# Substitutions in a minibinder against an acyl-CoA N-acyltransferase

The target was an acyl-CoA N-acyltransferase from Pseudomonadota.

Target sequence: MQRNTQPSFNTNHLTLRPRRLSDLEECLRMDRDPEVTRFVQGPWHKPSAHRSFVVERIEQVYPSGLGYWTIRDRETEKFYGWVLLIPYHVLKPEVEIGWRLVRDAWGKGVATEAAKIILEHGLNTVGLPRIVADIDPQNIASARVAEKIGMKYVEDRILGGSKFLSFQSRSIVAV

Starting binder: MKEVKLNEEEIERARRFLKNGEFEALYEFYREVAASKGPEKFSTDGFFAQMKEYSDDEELIEKLIIYFRF

Backbone model:
């Protein structure tokens, strides 16, 4: 018996749908563009480890309402990337929001449109008290997206010897 | 409990991969070992938990976790 309450969303220009195995090859191809993964480490150049990792992430059962969503054009179904809302695991007891887009989707407001709906979903529907985005300081575009969806810079964090700008948003209804 | 039990030789190999920063090789090695020892079920959280048991270097463990963050 599978319990998956991860909803889909339609926005003005996008369809957001729970990521599934049929999305695998597009996700792998996106990650292998070095400009897309410029500010994130990962197994992008080791095909076997990369594939195994993405498959595991797609098949992982997240807490209700959390996970990865693919981002597709609402009219053409063209793959633009994904947005995530997942537990921060063993690092922090927090839930994080993040996004990754194919290069063709940059500069068109796609990340902002997708992440805004997911942030609102996390705070208002899932009822999370707080959501974080820890962003490489040189990743100006992602920091800008975090600001545009209403997150606020709170502090610098050092994780694994690397510095991140921590943006956070809190639910005012959680009180 | 889905804990994978590595023997001493396997632990030594995992420690070498970890110390050398060979995170992809470590990940694949652990997946292969997990598969050989039971029907289930590799998980990334389980992998991180076991690597944390094998190293006192907290920064290195954080690097591993960040490497497989997304």
């Amino acid at each position: 018996m599978q319990r998956n309450t991860q909803p889909s969303f339609n926005t003005n220009h996008l369809t957001l749908r729970p990521r599934r195995l049929s999305d695998l090859e597009e996700c792998l191809r996106m990650d292998r563009d070095p400009e897309v993964t410029r500010f994130v480490q990962g197994p992008w150049h080791k095909p076997s480890a990369h594939r195994s990792f993405v498959v595991e992430r797609i098949e992982q059962v997240y807490p209700s309402g959390l996970g990865y969503w693919t981002i597709r054009d609402r009219e053409t179904e063209k793959f633009y990337g994904w947005v995530l809302l997942i537990p921060y695991h063993v690092l922090k007891p927090e839930v994080e929001i993040g996004w990754r887009l194919v290069r063709d989707a940059w500069g068109k407001g796609v990340a902002t449109e997708a992440a805004k709906i997911i942030l609102e979903h996390g705070l208002n529907t899932v009822g999370l008290p707080r959501i974080v985005a820890d962003i490489d300081p040189q990743n100006i575009a992602s920091a800008r997206v975090a600001e545009k969806i209403g997150m606020k810079y709170v502090e610098d964090r050092i994780l694994g010897g690397s510095k991140f700008l921590s943006f956070q948003s809190r639910s005012i209804v959680a009180v | 409990m889905k804990e994978v039990k590595l023997n001493e030789e396997e632990i030594e190999r995992a420690r070498r991969f970890l110390k050398n920063g060979e995170f992809e090789a470590l990940y694949e090695f652990y997946r292969e070992v997990a598969a050989s020892k039971g029907p289930e079920k590799f998980s990334t959280d389980g992998f991180f938990a076991q690597m944390k048991e094998y190293s006192d270097d907290e920064e290195l463990i954080e690097k591993l976790i960040i490497y497989f963050r997304f």

Every structure and outcome here was computed, not measured in a laboratory.

## 1. E24→P/K63→R/Y67→M/F68→P

Binder E24, Y67 and F68 surrounded target P43, while K63 touched target G160. Carrying these substitutions, the binder was predicted to be far weaker than the starting design. It had no reliable pose, perhaps because the prolines distorted its backbone.

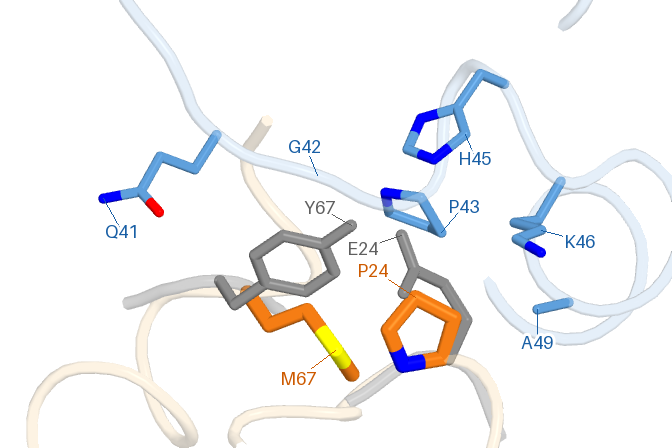
E24→P/Y67→M overlaid on the earlier pose near target G42, P43 and K46, with old side chains gray, new ones orange and target residues blue. The close-ups each come from a single predicted structure, whose polar contacts are dashed; the description keeps to bonds found in a majority of the models.

## 2. E59→H/I65→M/Y67→N/R69→K

Binder E59, I65 and Y67 touched target loops, and R69 formed a salt bridge with target E96. This variant lost much of the starting design's predicted affinity and could not be placed confidently. Lysine kept the charge but may have lacked arginine's hydrogen-bonding reach.

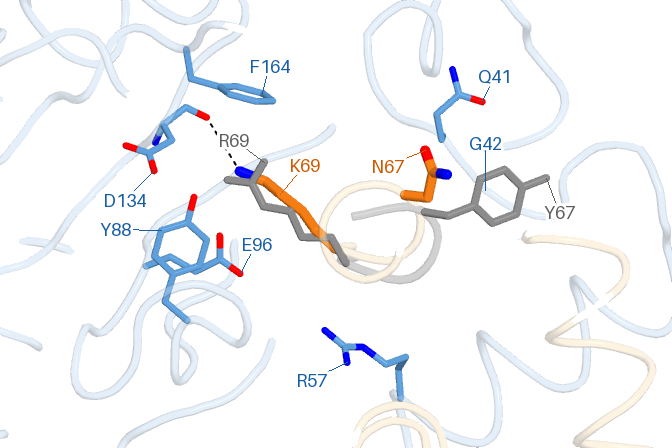
R69→K/Y67→N near target G42, E96 and D134.

## 3. T44→Y/E62→Y/Y67→N

Binder T44, E62 and Y67 hydrogen-bonded to target E56, G160 and G42, respectively. The prediction flagged this variant as far looser than the start. Its pose was uncertain, possibly because two bulky new tyrosines were hard to accommodate.

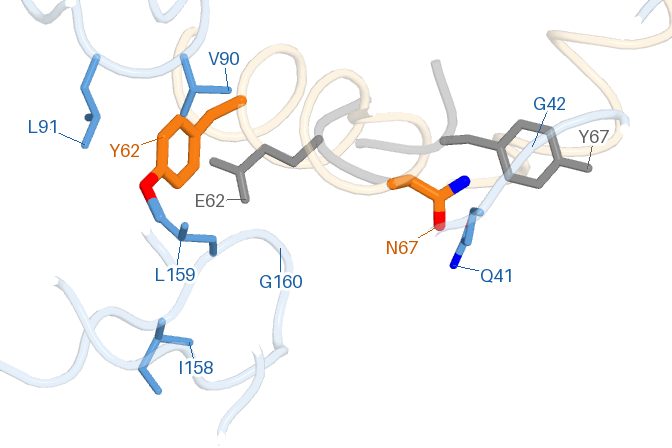
E62→Y/Y67→N near target G42, L91 and G160.

## 4. R31→L/D45→S/I65→V/R69→K

Binder R31, I65 and R69 met target S52, V90 and E96, respectively; D45 grazed target H89. With these substitutions, the binder was expected to be much weaker than the start. No dependable pose emerged, again casting suspicion on R69→K without isolating it.

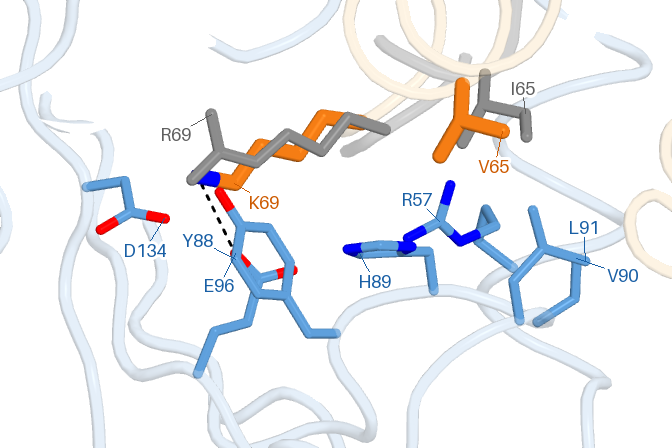
R69→K/I65→V near target V90, L91 and E96.

## 5. E28→S/E62→F/F68→N

Binder E28 and E62 hydrogen-bonded to the target backbone, and F68 lay against target P43 and F53. The variant's computed affinity fell far below the start's, and its placement was unresolved. Small, polar asparagine probably replaced the aromatic packing poorly.

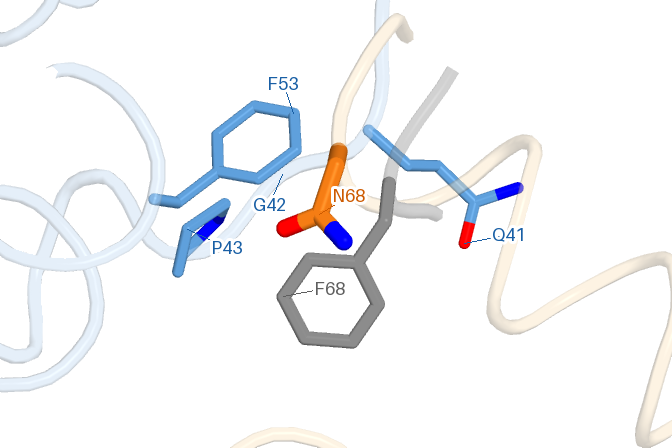
F68→N overlaid on the earlier pose near target P43 and F53.

## 6. E28→Y/E62→M/I65→V

Binder E28 and E62 hydrogen-bonded to the backbones of target A49 and G160; I65 touched target V90 and L91. This combination was flagged in prediction as far looser than the start. Y28 only brushed the target, and V65 met target H89 instead. M62 made packing contacts but lost the hydrogen bond, suggesting that packing was insufficient there.

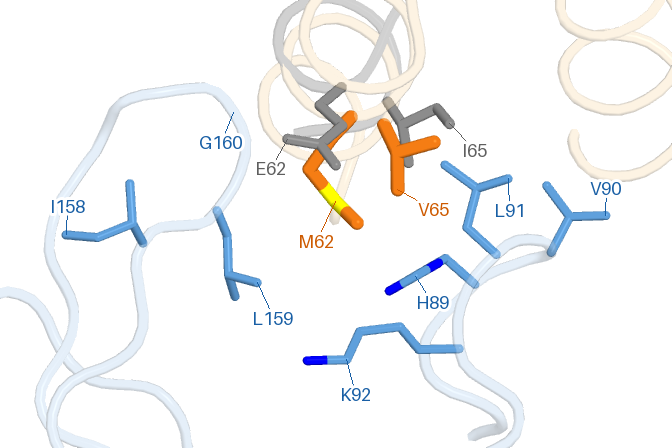
E62→M/I65→V near target H89, L91 and G160.

## 7. E28→L/I66→L

Binder E28 met target A49, and I66 rested against target L159 and F164. Carrying both leucines, the binder was predicted to be stronger, becoming the best design so far. L28 gave up a hydrogen bond and touched target S48 and A49, while L66 kept isoleucine's partners. Nonpolar packing may have improved at either position.

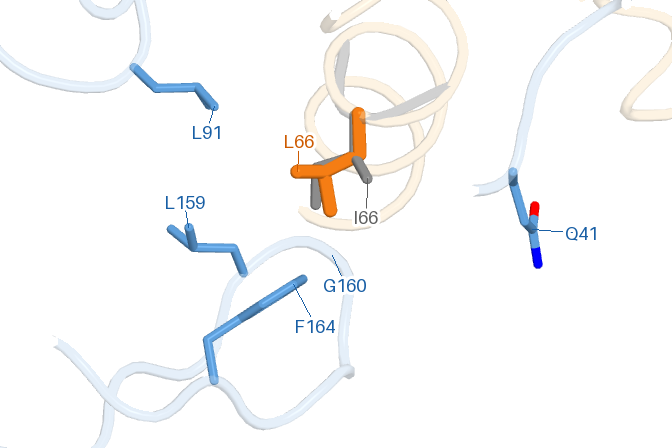
I66→L near target L159 and F164.

## 8. R31→L/F48→L/E62→R

Binder R31 and F48 touched target S52 and H89, while E62 hydrogen-bonded to target G160. This variant lost much predicted affinity against the best design so far. All three new residues made little or no steady contact. Arginine, a hydrogen-bond donor, probably could not replace glutamate as an acceptor.

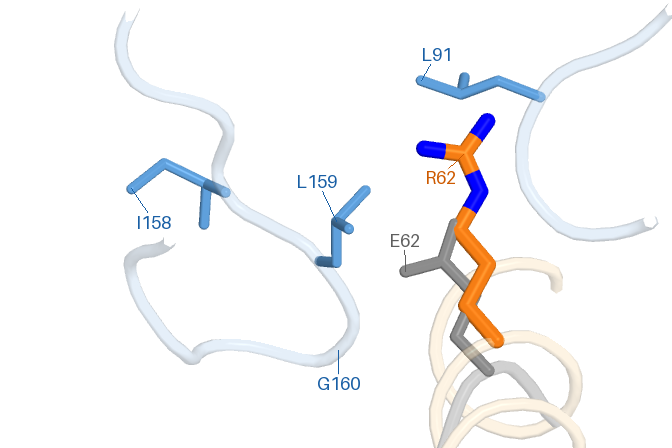
E62→R near target L91, L159 and G160.

## 9. R31→H/E62→H

Binder R31 touched target S52, and E62 met target L91, L159 and G160. Modelling flagged the pair as far looser than the best design so far. H31 had no stable partner, and H62 touched target V90 instead. The missing bond to target G160 was again a plausible cause.

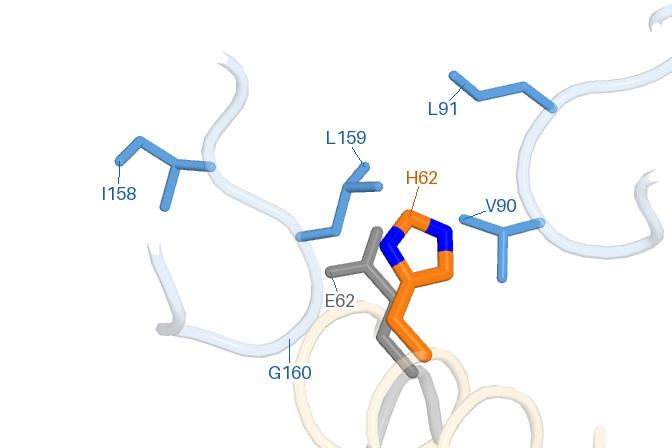
E62→H near target V90 and G160.

## 10. E24→Y/E59→Y/L66→W/F68→W

Binder E24 and F68 touched target P43, while E59 and L66 met target G160 and L159, respectively. With four larger side chains, the binder was predicted to be much weaker than the best design so far. It lacked a credible pose, possibly through crowding.

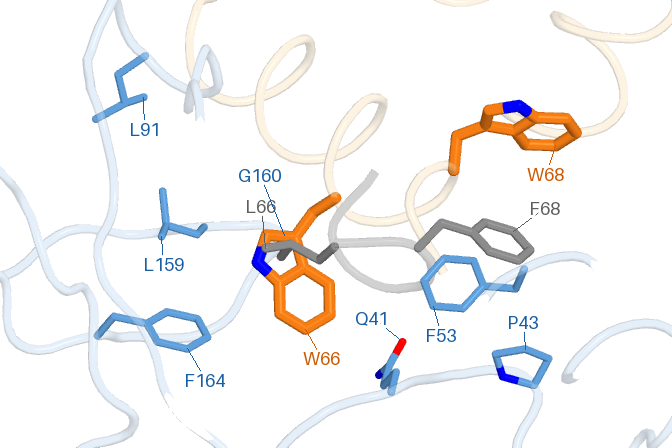
L66→W/F68→W near target P43, F53 and F164.

## 11. E62→R/R69→A

Binder E62 bonded to target G160, and R69 to target E96 and the backbones of R57 and D134. The variant's modelled affinity dropped far below that of the best design so far. Its pose was undetermined, plausibly because two polar anchors were removed together.

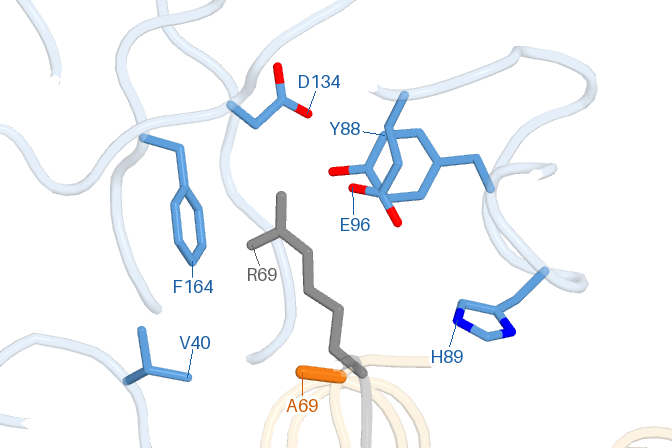
R69→A overlaid on the earlier pose near target E96 and D134.

## 12. F17→L/L66→V/Y67→H

Binder F17 had no lasting contact, L66 touched target L159 and F164, and Y67 lay along target Q41 to P43. The prediction rated this variant about equal to the best design so far, so it was not kept. L17 stayed unengaged, V66 retained target L159, and H67 touched target G42. A new hydrogen bond from binder R31 to target S52 may have offset the lost contacts.

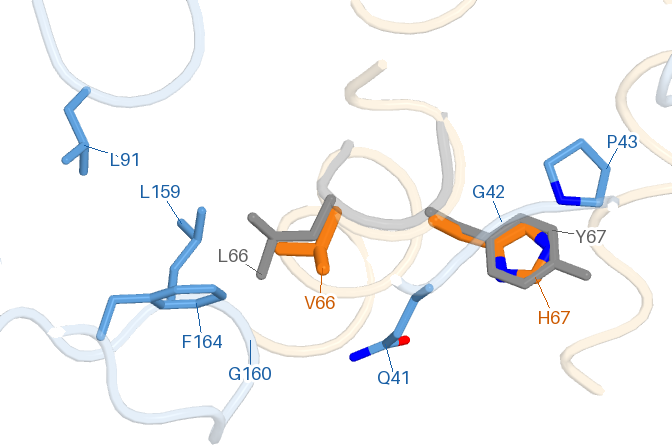
Y67→H/L66→V near target G42, L159 and F164.

## 13. E24→V/Y27→F/K63→R

Binder E24 touched target P43, K46 and A49; Y27 met target S52 and F53; K63 met target G160. Carrying these substitutions, the binder was expected to be far weaker than the best design so far. Its placement was unreliable. Removing a negative charge beside target K46 may have contributed.

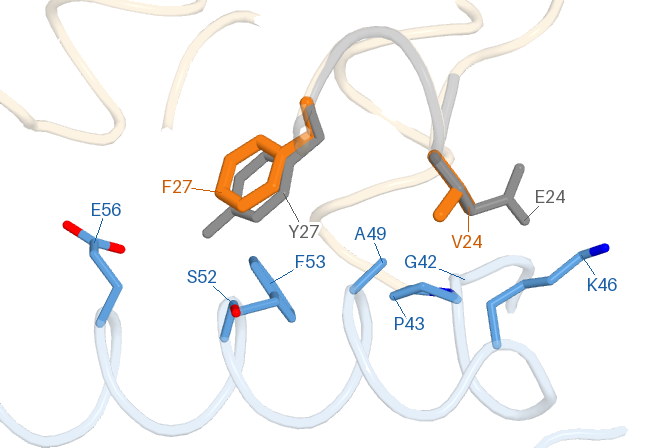
E24→V/Y27→F overlaid on the earlier pose near target K46 and F53.

## 14. E24→D/Y67→H/F70→H

Binder E24 and Y67 touched target P43, and F70 nestled against target W82, L84 and E96. This variant gained predicted affinity and became the best design so far. D24 kept its charge and partners, while H67 touched target G42 and P43 without tyrosine's hydrogen bond. H70 preserved the packing and added a hydrogen bond to target E96, a likely contribution that phenylalanine's ring could not make.

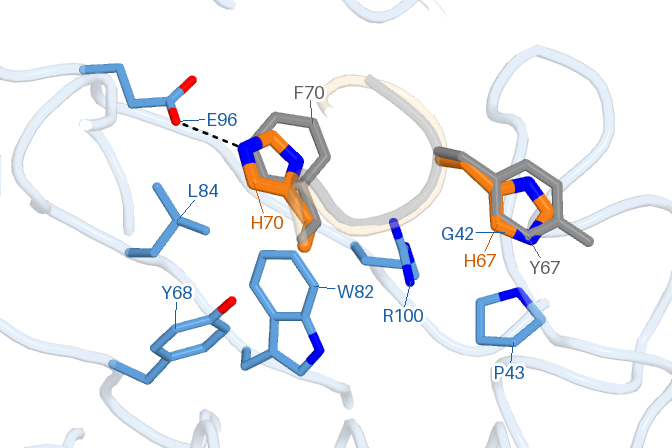
F70→H/Y67→H near target G42, W82 and E96.

## 15. A25→D/L66→V

Binder A25 had no consistent partner, while L66 touched target L159 and F164. In prediction, this pair was about as tight as the best design so far, and it was set aside. D25 formed a salt bridge with target K46, but V66 lost target F164. The effects may have cancelled, or both been small.

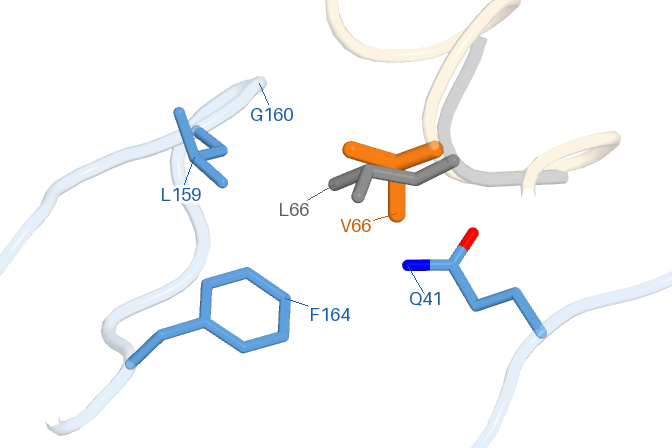
L66→V near target L159 and F164.

## 16. L28→F/T44→F

Binder L28 touched target S48 and A49, and T44 hydrogen-bonded to target E56 through backbone and side chain. Carrying both phenylalanines, the binder was predicted to be weaker than the best design so far. F28 kept the same partners, and F44 lay against target F53, E56 and R57. New contacts there and elsewhere apparently did not repay the lost hydrogen bonds.

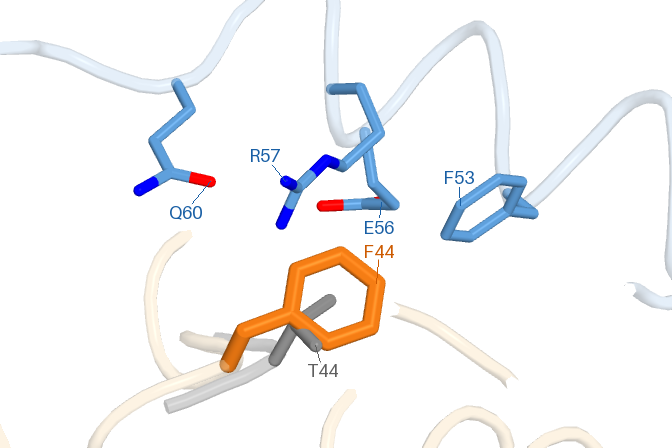
T44→F near target F53, E56 and R57.

## 17. K19→N/A34→Y/S43→T/K52→E

Binder K19 and A34 lacked steady contacts, S43 skimmed target E56, and K52 touched target L91. The variant gained predicted affinity over the best design so far and was kept. N19, Y34 and T43 added no contacts, but E52 hydrogen-bonded to target H89, and binder T44 now touched target F53. Glutamate's pairing with histidine may have helped, though it was not tested alone.

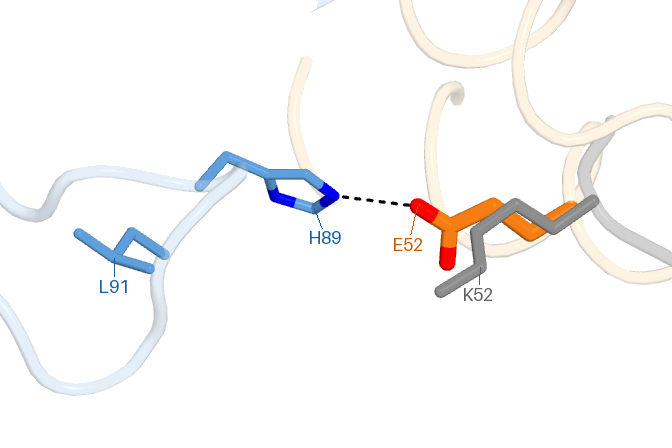
K52→E near target H89 and L91.

## What the target wants from a binder

The overall best design carried K19→N/E24→D/E28→L/A34→Y/S43→T/K52→E/I66→L/Y67→H/F70→H. It had a confidently modelled interface and was predicted to bind far more strongly than the start.

Final binder: MKEVKLNEEEIERARRFLNNGEFDALYLFYREVYASKGPEKFTTDGFFAQMEEYSDDEELIEKLILHFRH

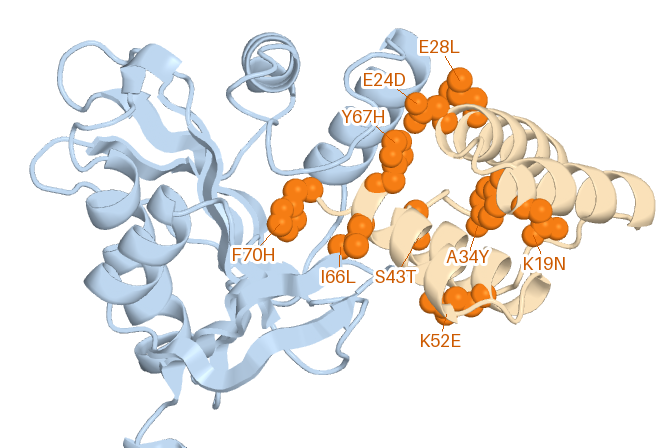
The final complex, with the target pale blue, the binder pale orange and side chains that differ from the start as orange spheres.

Substitutions always came in groups, so each position's preference is an inference. The predictions favored polar anchors on the binder: T44 for target E56, E62 for the target G160 backbone, R69 and H70 for target E96, and E52 for target H89.

Around these, they favored an acidic residue at binder position 24, leucine at 28, and a moderate aliphatic side chain at 66 against target L159. Rings suited binder positions 67 and 68, with histidine or tyrosine along target G42 and P43, and phenylalanine against target P43 and F53.

The predictions disfavored every variant that replaced binder R31, T44, E62, I65, F68 or R69. They also argued against introducing prolines at the interface, adding several bulky rings together, or trading the hydrogen bonds of T44 and E62 for packing.